# Designing a minibinder for an Oligoflexales PilZ domain-containing protein

Target sequence: MSGQAVRRRYIRAAPDDNEYVQIDHKLEGDFTFSYAALVVEESPLGGCSIVCLDSVGLEKGSVCRMKVGHMAPLRSEIVWVKVLDEHVVRLGVKFLE

Starting binder: QLSIEDQILEILPILLQLEKEDRLGEDSPRIESLVSRFISKFGKSDDPELKALYEWYEKERKQ

Predicted complex (target, then binder):
């Protein structure tokens, strides 16, 4: 079975180079990631939404650093959380730098 | 620490299952697009784990 139906629903909003996010809970020091995420949607107002494992432990109001694709790490705030499954969440992210 | 690929291998099958069960609601179009983009990349990869995910995804779509 082809993925033609799925591919025909494809949306061009997300840039190809920004598909991966690395998350570092530390706000200072060398950037090291504990979690990765996938970009769902970018916002023209300086943010994005991502999906990641619920074990990331980020809540609305949490602040961390995120490296989106090949970009330098940015201080980031979680502005909403949507639970998709017991193990996967979608997070709304606002970049603070 | 799990690599980006290892964490993706944990996330993407869950998203695919939610899509098959019609549990994504308003998130469905964006999540389907995301899954499609990553699966297309995995089909071209030399990494055996990523190729296995691609093959699993192709089988699951046919059901």
């Amino acid at each position: 079975m082809s993925g033609q139906a799925v591919r025909r629903r494809y949306i061009r909003a997300a840039p190809d180079d920004n598909e991966y996010v690395q998350i570092d809970h530390k706000l200072e020091g060398d950037f090291t990631f504990s979690y990765a995420a996938l970009v769902v949607e970018e916002s023209p107002l300086g943010g994005c939404s991502i999906v990641c494992l619920d074990s990331v432990g980020l809540e609305k109001g949490s602040v961390c650093r995120m490296k989106v694709g090949h970009m330098a790490p940015l201080r980031s705030e979680i502005v909403w959380v949507k639970v998709l499954d017991e193990h996967v969440v979608r997070l709304g992210v606002k970049f603070l730098e | 620490q799990l690599s980006i690929e290892d964490q993706i291998l944990e996330i993407l099958p869950i998203l695919l299952q939610l899509e098959k069960e019609d549990r994504l609601g308003e998130d469905s179009p964006r999540i389907e697009s995301l899954v499609s983009r990553f699966i297309s990349k995995f089909g071209k990869s030399d990494d055996p784990e990523l190729k296995a995910l691609y093959e699993w995804y192709e089988k699951e779509r046919k059901q």

All structures and binding outcomes here are computed predictions, not measurements.

## Contacts along helices 1 and 2

How does binding shift, if at all, when the starting binder takes the changes Gln7Lys/Arg30Glu?

Result: Predicted binding shifts far downward. No reliable pose emerges. Originally, binder Gln7 hydrogen-bonds to the backbone of target Ser34 and Ala36, and binder Arg30 forms a salt bridge with target Glu41. Lysine may disrupt the former, while glutamate may repel Glu41.

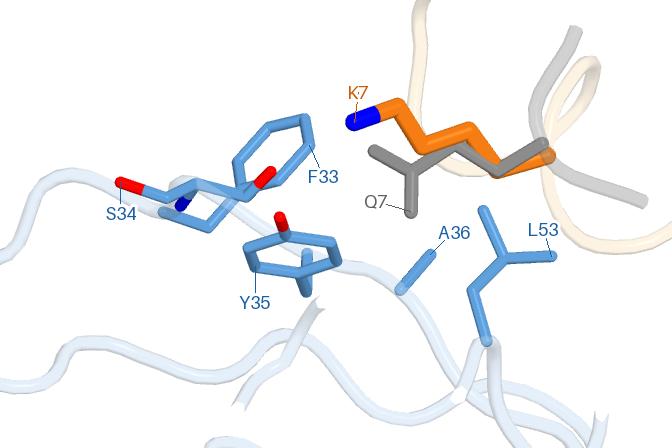
Gln7Lys, overlaid on the earlier pose near target Ser34 and Ala36, with the old side chain gray, the new orange and target residues blue. Only one of the repeated predictions is pictured each time, with dashes for its possible hydrogen bonds; the description keeps to bonds found in a majority of the models.

Is binding diminished in the Leu18Ala/Glu19Gln/Arg23Asn/Ser36Leu mutant?

Result: Yes, predicted binding is diminished. As the pose shifts, binder position 18 loses target Leu84 and position 23 loses its salt bridge to target Asp85, both plausible costs. Binder positions 19 and 36 make no lasting contact either way.

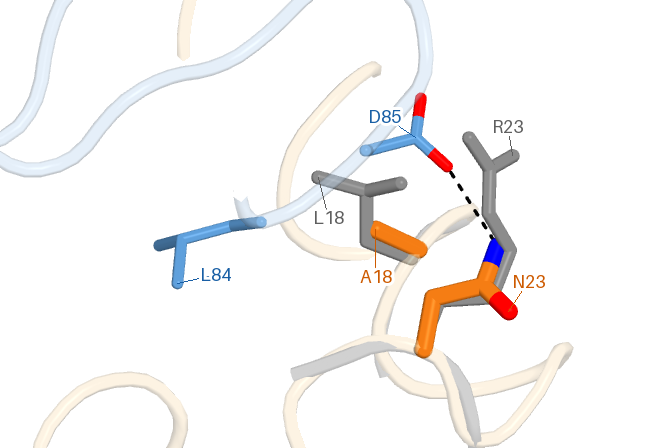
Leu18Ala/Arg23Asn near target Leu84 and Asp85, with the old binder overlaid on the new pose.

Is Ile11Val/Arg30Ala a better, worse or equivalent binder?

Result: A better binder, as modelled, and now the current lead. The pose shifts, with binder Val11 keeping isoleucine's contacts to target Cys52 and Leu53. Binder Ala30 still touches target Glu41, so the lost salt bridge appears dispensable.

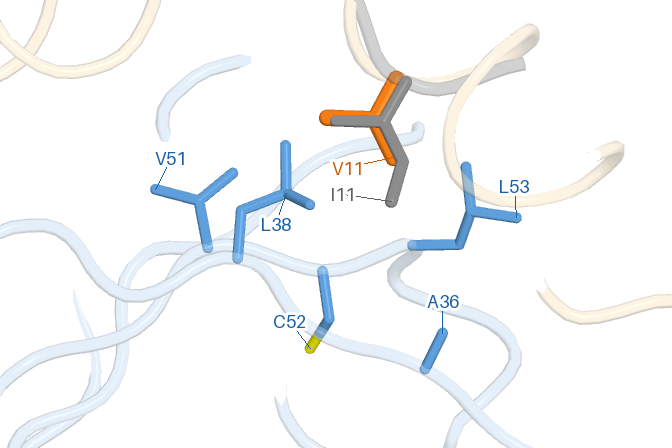
Ile11Val near target Cys52 and Leu53.

How does Glu10Phe/Val11Ile/Phe38Gln/Lys41Pro look for binding?

Result: Promising: predicted binding improves, making this the current lead. Binder position 10 keeps target Leu53 and adds His87, while the restored isoleucine adds target Val88, so broader nonpolar packing may help. Binder Gln38 trades packing against target Asn18 and Glu19 for a hydrogen bond to Glu19, and binder position 41 still only grazes the target. Binder Arg37 gains a hydrogen bond to target Val40's backbone. No single change can be credited.

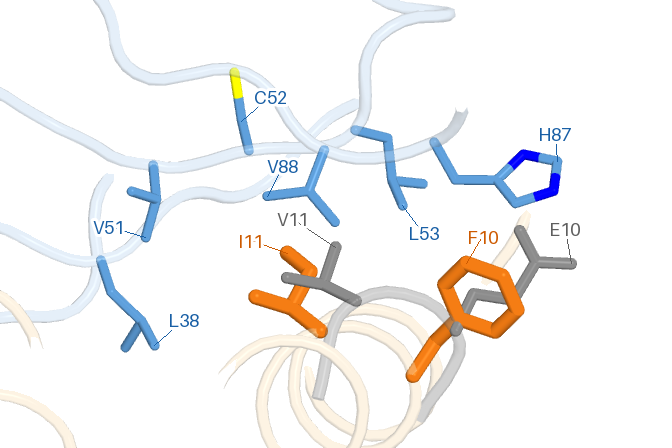
Glu10Phe/Val11Ile near target Leu53, His87 and Val88.

## Around target Leu38 and Val40

Is Leu34Phe/Ser45Val a gain or a loss for binding?

Result: A large predicted loss. Binder Leu34 rests against target Leu38; phenylalanine also reaches target Glu19 and Val40, while binder Val45 meets target Tyr10. The pose shifts and binder Ile31 loses target Val40, suggesting that the ring crowds this patch.

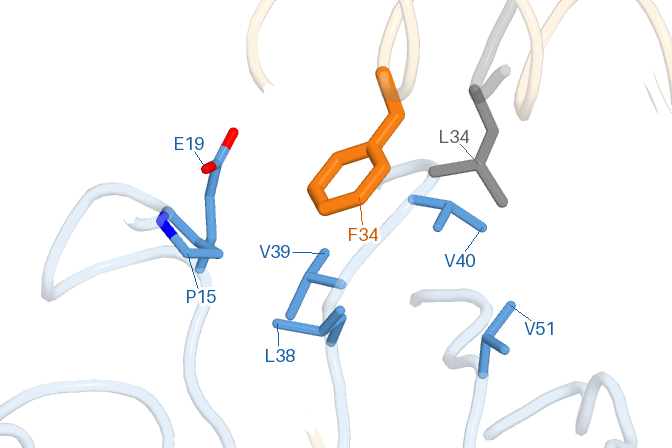
Leu34Phe near target Glu19, Leu38 and Val40.

Does Leu9Gln/Leu12Ala show enhanced affinity over the current lead?

Result: No, predicted affinity is greatly diminished. Binder position 9 has no stable contact either way, but shortening binder Leu12 removes its packing against target Leu38, probably a needed support. The pose shifts, and binder Arg37 loses its hydrogen bonds to the target backbone.

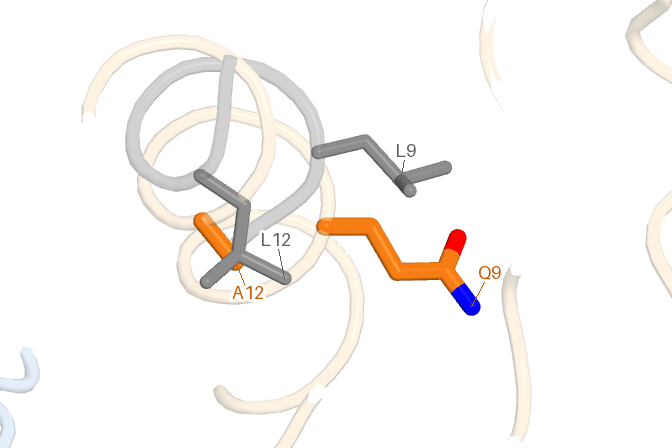
Leu9Gln/Leu12Ala, with the old binder overlaid on the new pose and no target residue close enough to draw.

Which way, if any, does Leu2Gln/Ile31Leu shift binding?

Result: Downward, by prediction. Binder position 2 still only brushes target Ser34. Binder Leu31 keeps target Val40 and adds Leu84, but binder Arg37 loses its bond to Val40's backbone. Leucine's different branching may disturb the fit.

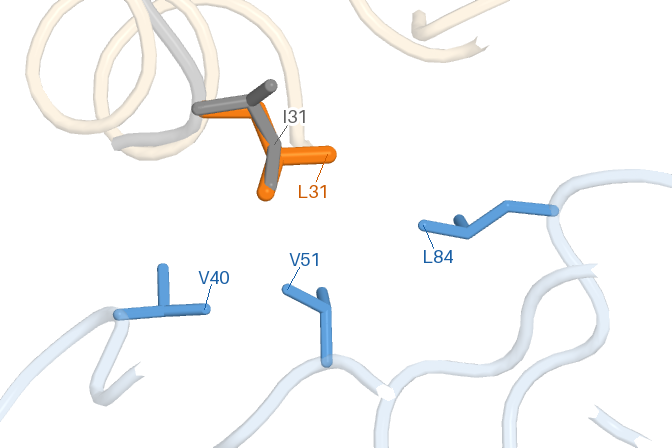
Ile31Leu near target Val40, Val51 and Leu84.

Does Leu15Gln/Gln38Leu diminish binding?

Result: Yes, predicted binding falls steeply, and the binder cannot be reliably placed. Binder Leu15 lightly touches target Val51, Leu84 and Val88, a nonpolar setting that may disfavor glutamine. Leucine also cannot reproduce binder Gln38's hydrogen bond to target Glu19.

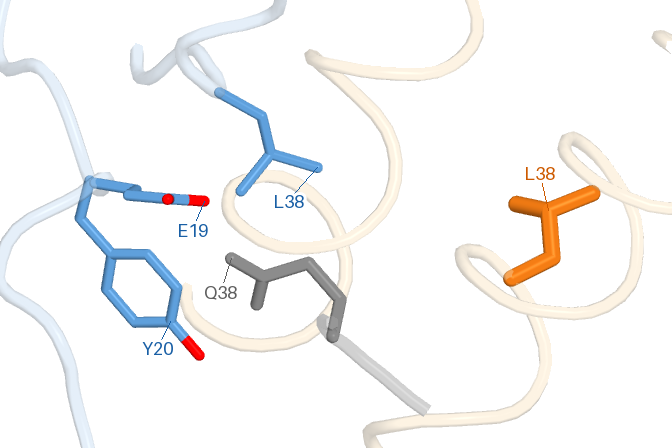
Gln38Leu, overlaid on the earlier pose near target Glu19, Tyr20 and Leu38.

## The flanks near target Asp85 and Tyr10

Does Ile14Asn/Arg37Asn make a better, worse or equivalent binder?

Result: A worse binder, as modelled. Binder Asn14 keeps target Val88 and replaces packing against Asp85 with a hydrogen bond. Binder position 37 loses its salt bridge to target Glu19 and its bonds to the backbone of target Val39 and Val40, probably because asparagine is short and neutral. Binder Ile31 also loses target Val40.

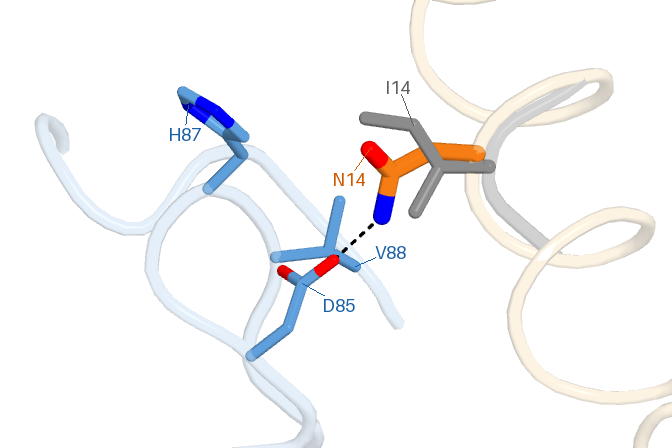
Ile14Asn near target Asp85, His87 and Val88.

What is the binding outlook for Ile14Thr/Ala30Ser/Phe42Tyr/Leu50Glu?

Result: Poor; predicted binding deteriorates sharply. Binder Thr14 hydrogen-bonds to target Asp85, binder Tyr42 bonds to the backbone of target Tyr10 and Ile11, and binder Glu50 meets Tyr10. However, the pose shifts, binder position 30 loses target Glu41, and binder Gln7 and Asp27 lose some packing. The new contacts may come at the expense of established ones.

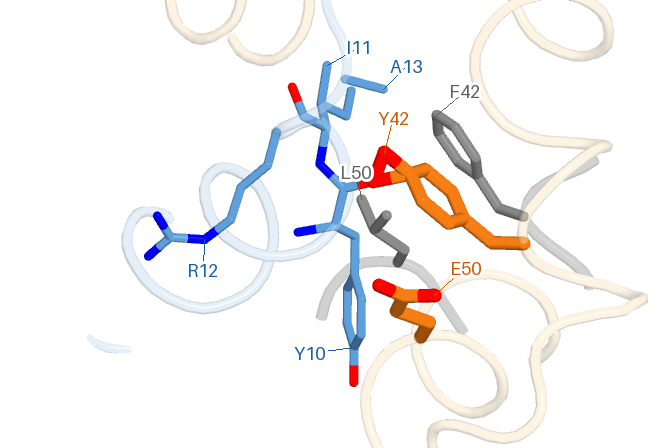
Phe42Tyr/Leu50Glu near target Tyr10 and Ile11, with the old binder overlaid on the new pose.

Would you call Phe42Tyr/Trp56Arg a gain or a loss?

Result: A predicted gain, and this mutant becomes the current lead. Binder position 42 swaps a faint contact with target Ala14 for one with Tyr20, and position 56 has no lasting contact either way. These contacts do not explain the improvement.

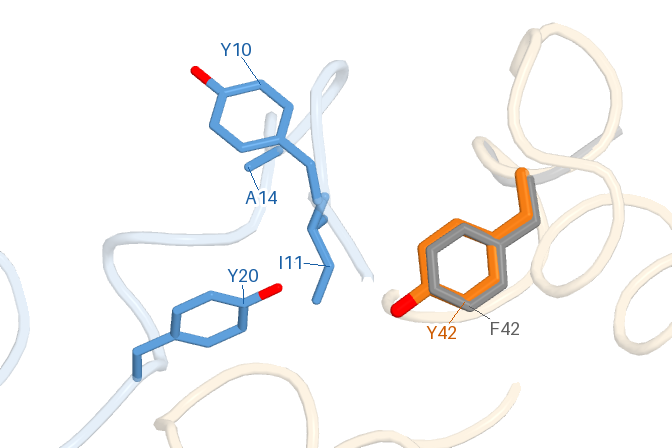
Phe42Tyr near target Ala14 and Tyr20.

## Helix 1 and its neighbors

Is affinity enhanced over the current lead in Leu15Asn/Asp46Lys?

Result: No, computed affinity is much diminished. The binder sits differently, with its Asn15 against target Leu38, while binder position 46 stays out of contact. Both mutants with a polar replacement for Leu15 fare badly, suggesting that it matters despite its light contacts, though neither isolates it.

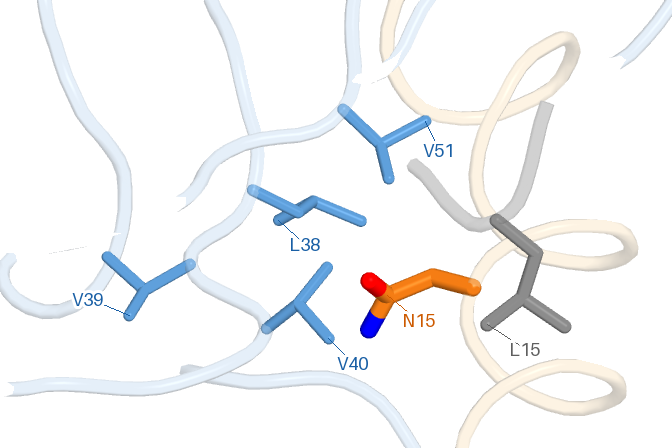
Leu15Asn near target Leu38 and Val51, with the old binder overlaid on the new pose.

How does binding move, if at all, with Leu12Glu/Ile14Lys/Leu18Met/Asp27Ser?

Result: Predicted binding moves far downward. In a different pose, binder Glu12 hydrogen-bonds to target Tyr20, binder Lys14 pairs with target Asp85, and binder Met18 retains leucine's partners. These apparently cannot offset losing position 12's packing against target Leu38 and binder Asp27's salt bridges to target Lys82 and Arg90.

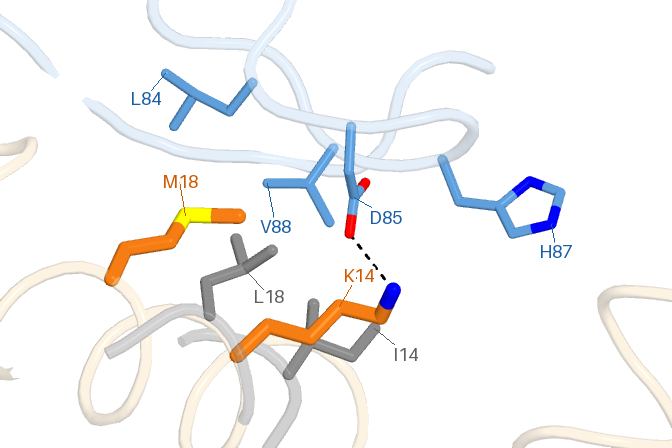
Ile14Lys/Leu18Met near target Leu84, Asp85 and Val88.

Is binding diminished with Ile14Thr/Glu32Arg?

Result: No, predicted binding is about the same, and the current lead stays. Binder Thr14 loses target Asp85 but keeps Val88, perhaps because threonine branches like isoleucine. Binder position 32 makes no stable contact either way. Threonine alone therefore seems unlikely to explain its earlier mutant's decline.

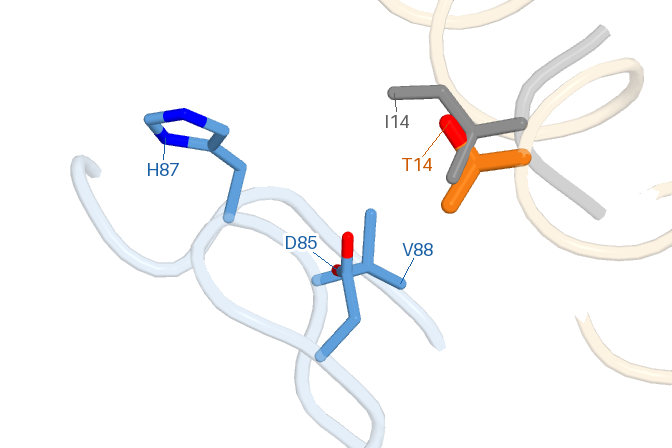
Ile14Thr near target Asp85, His87 and Val88.

How would you rate Gln7Met/Leu34Tyr: better, worse or equivalent?

Result: A far worse binder, by prediction. Binder Met7 still touches target Ala36 and Leu53 but cannot make glutamine's hydrogen bonds. Binder Tyr34 spreads onto target Glu19, Val39 and Val40, while binder Leu12 loses target Leu38. Lost bonds and aromatic crowding may both contribute.

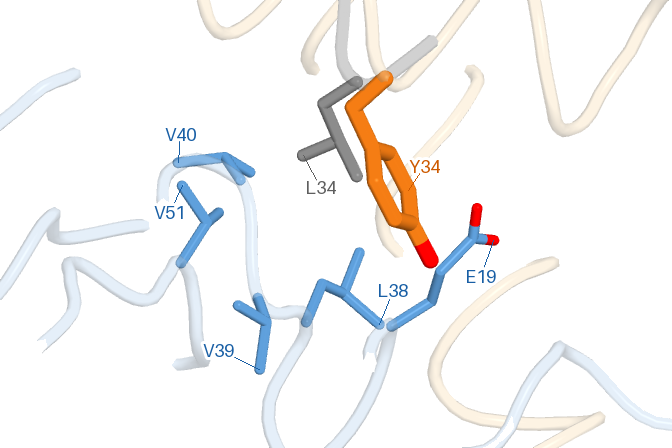
Leu34Tyr near target Glu19, Leu38, Val39 and Val40.

How does binding look with the binder changes Glu19Tyr/Lys44Asn?

Result: Poor; modelled binding deteriorates. Neither position holds a target contact before or after. Elsewhere, binder Leu18 loses target Asp85 and binder Arg37 loses its salt bridge to target Glu19, suggesting an indirect effect whose cause is unclear.

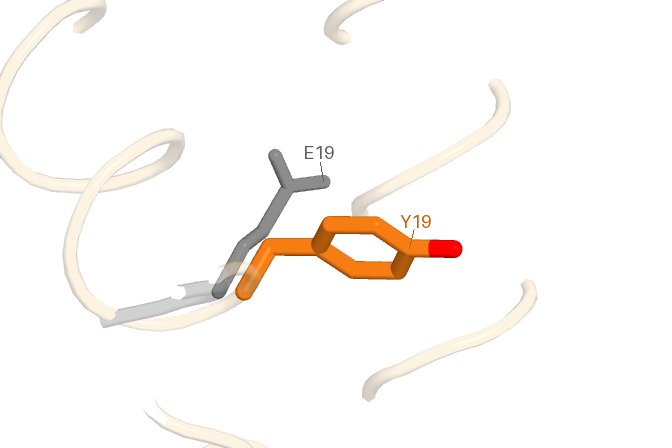
Binder Glu19Tyr, with no target residue close enough to draw.

## The whole interface

The best design carries Glu10Phe/Arg30Ala/Phe38Gln/Lys41Pro/Phe42Tyr/Trp56Arg. It is predicted to bind far better than the start, with a confidently modelled interface.

Final binder: QLSIEDQILFILPILLQLEKEDRLGEDSPAIESLVSRQISPYGKSDDPELKALYERYEKERKQ

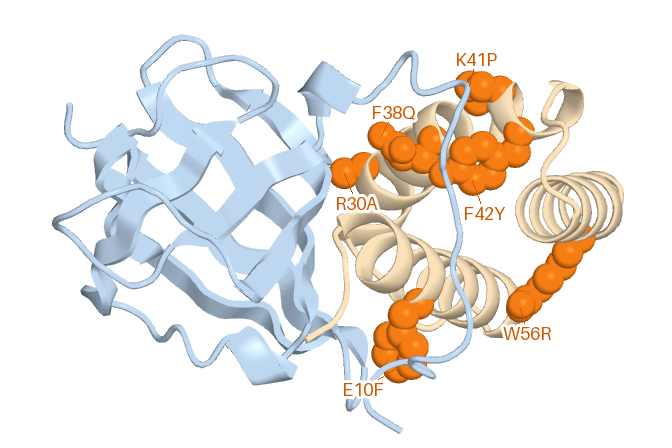
The final complex, with the target pale blue, the binder pale orange and side chains that differ from the start as orange spheres.

The predictions favor a nonpolar face on helix 1: Ile4 against target Tyr20 and Phe33, Ile8 and Leu12 against target Leu38, Phe10 and Ile11 against target Leu53, and Ile14, Leu15 and Leu18 toward target Leu84 and Val88. Position 14 appears to tolerate threonine. On helix 2, aliphatic Ile31 and Leu34 cover target Val40 and Leu38, and alanine suffices at position 30.

They also favor specific polar partners: binder Gln7 for the backbone of target Ser34 and Ala36, acidic Glu26 and Asp27 for the target's Lys82 and Arg90 patch, and a long, positive Arg37 for target Glu19 and the backbone of Val39 and Val40.

Because the changes come in groups, these preferences are inferences. They argue against replacing binder Gln7, Asp27 or Arg37, placing small or polar residues at binder positions 12 and 15, or putting aromatic rings at 34. Extra contacts are best judged by whether the existing ones survive.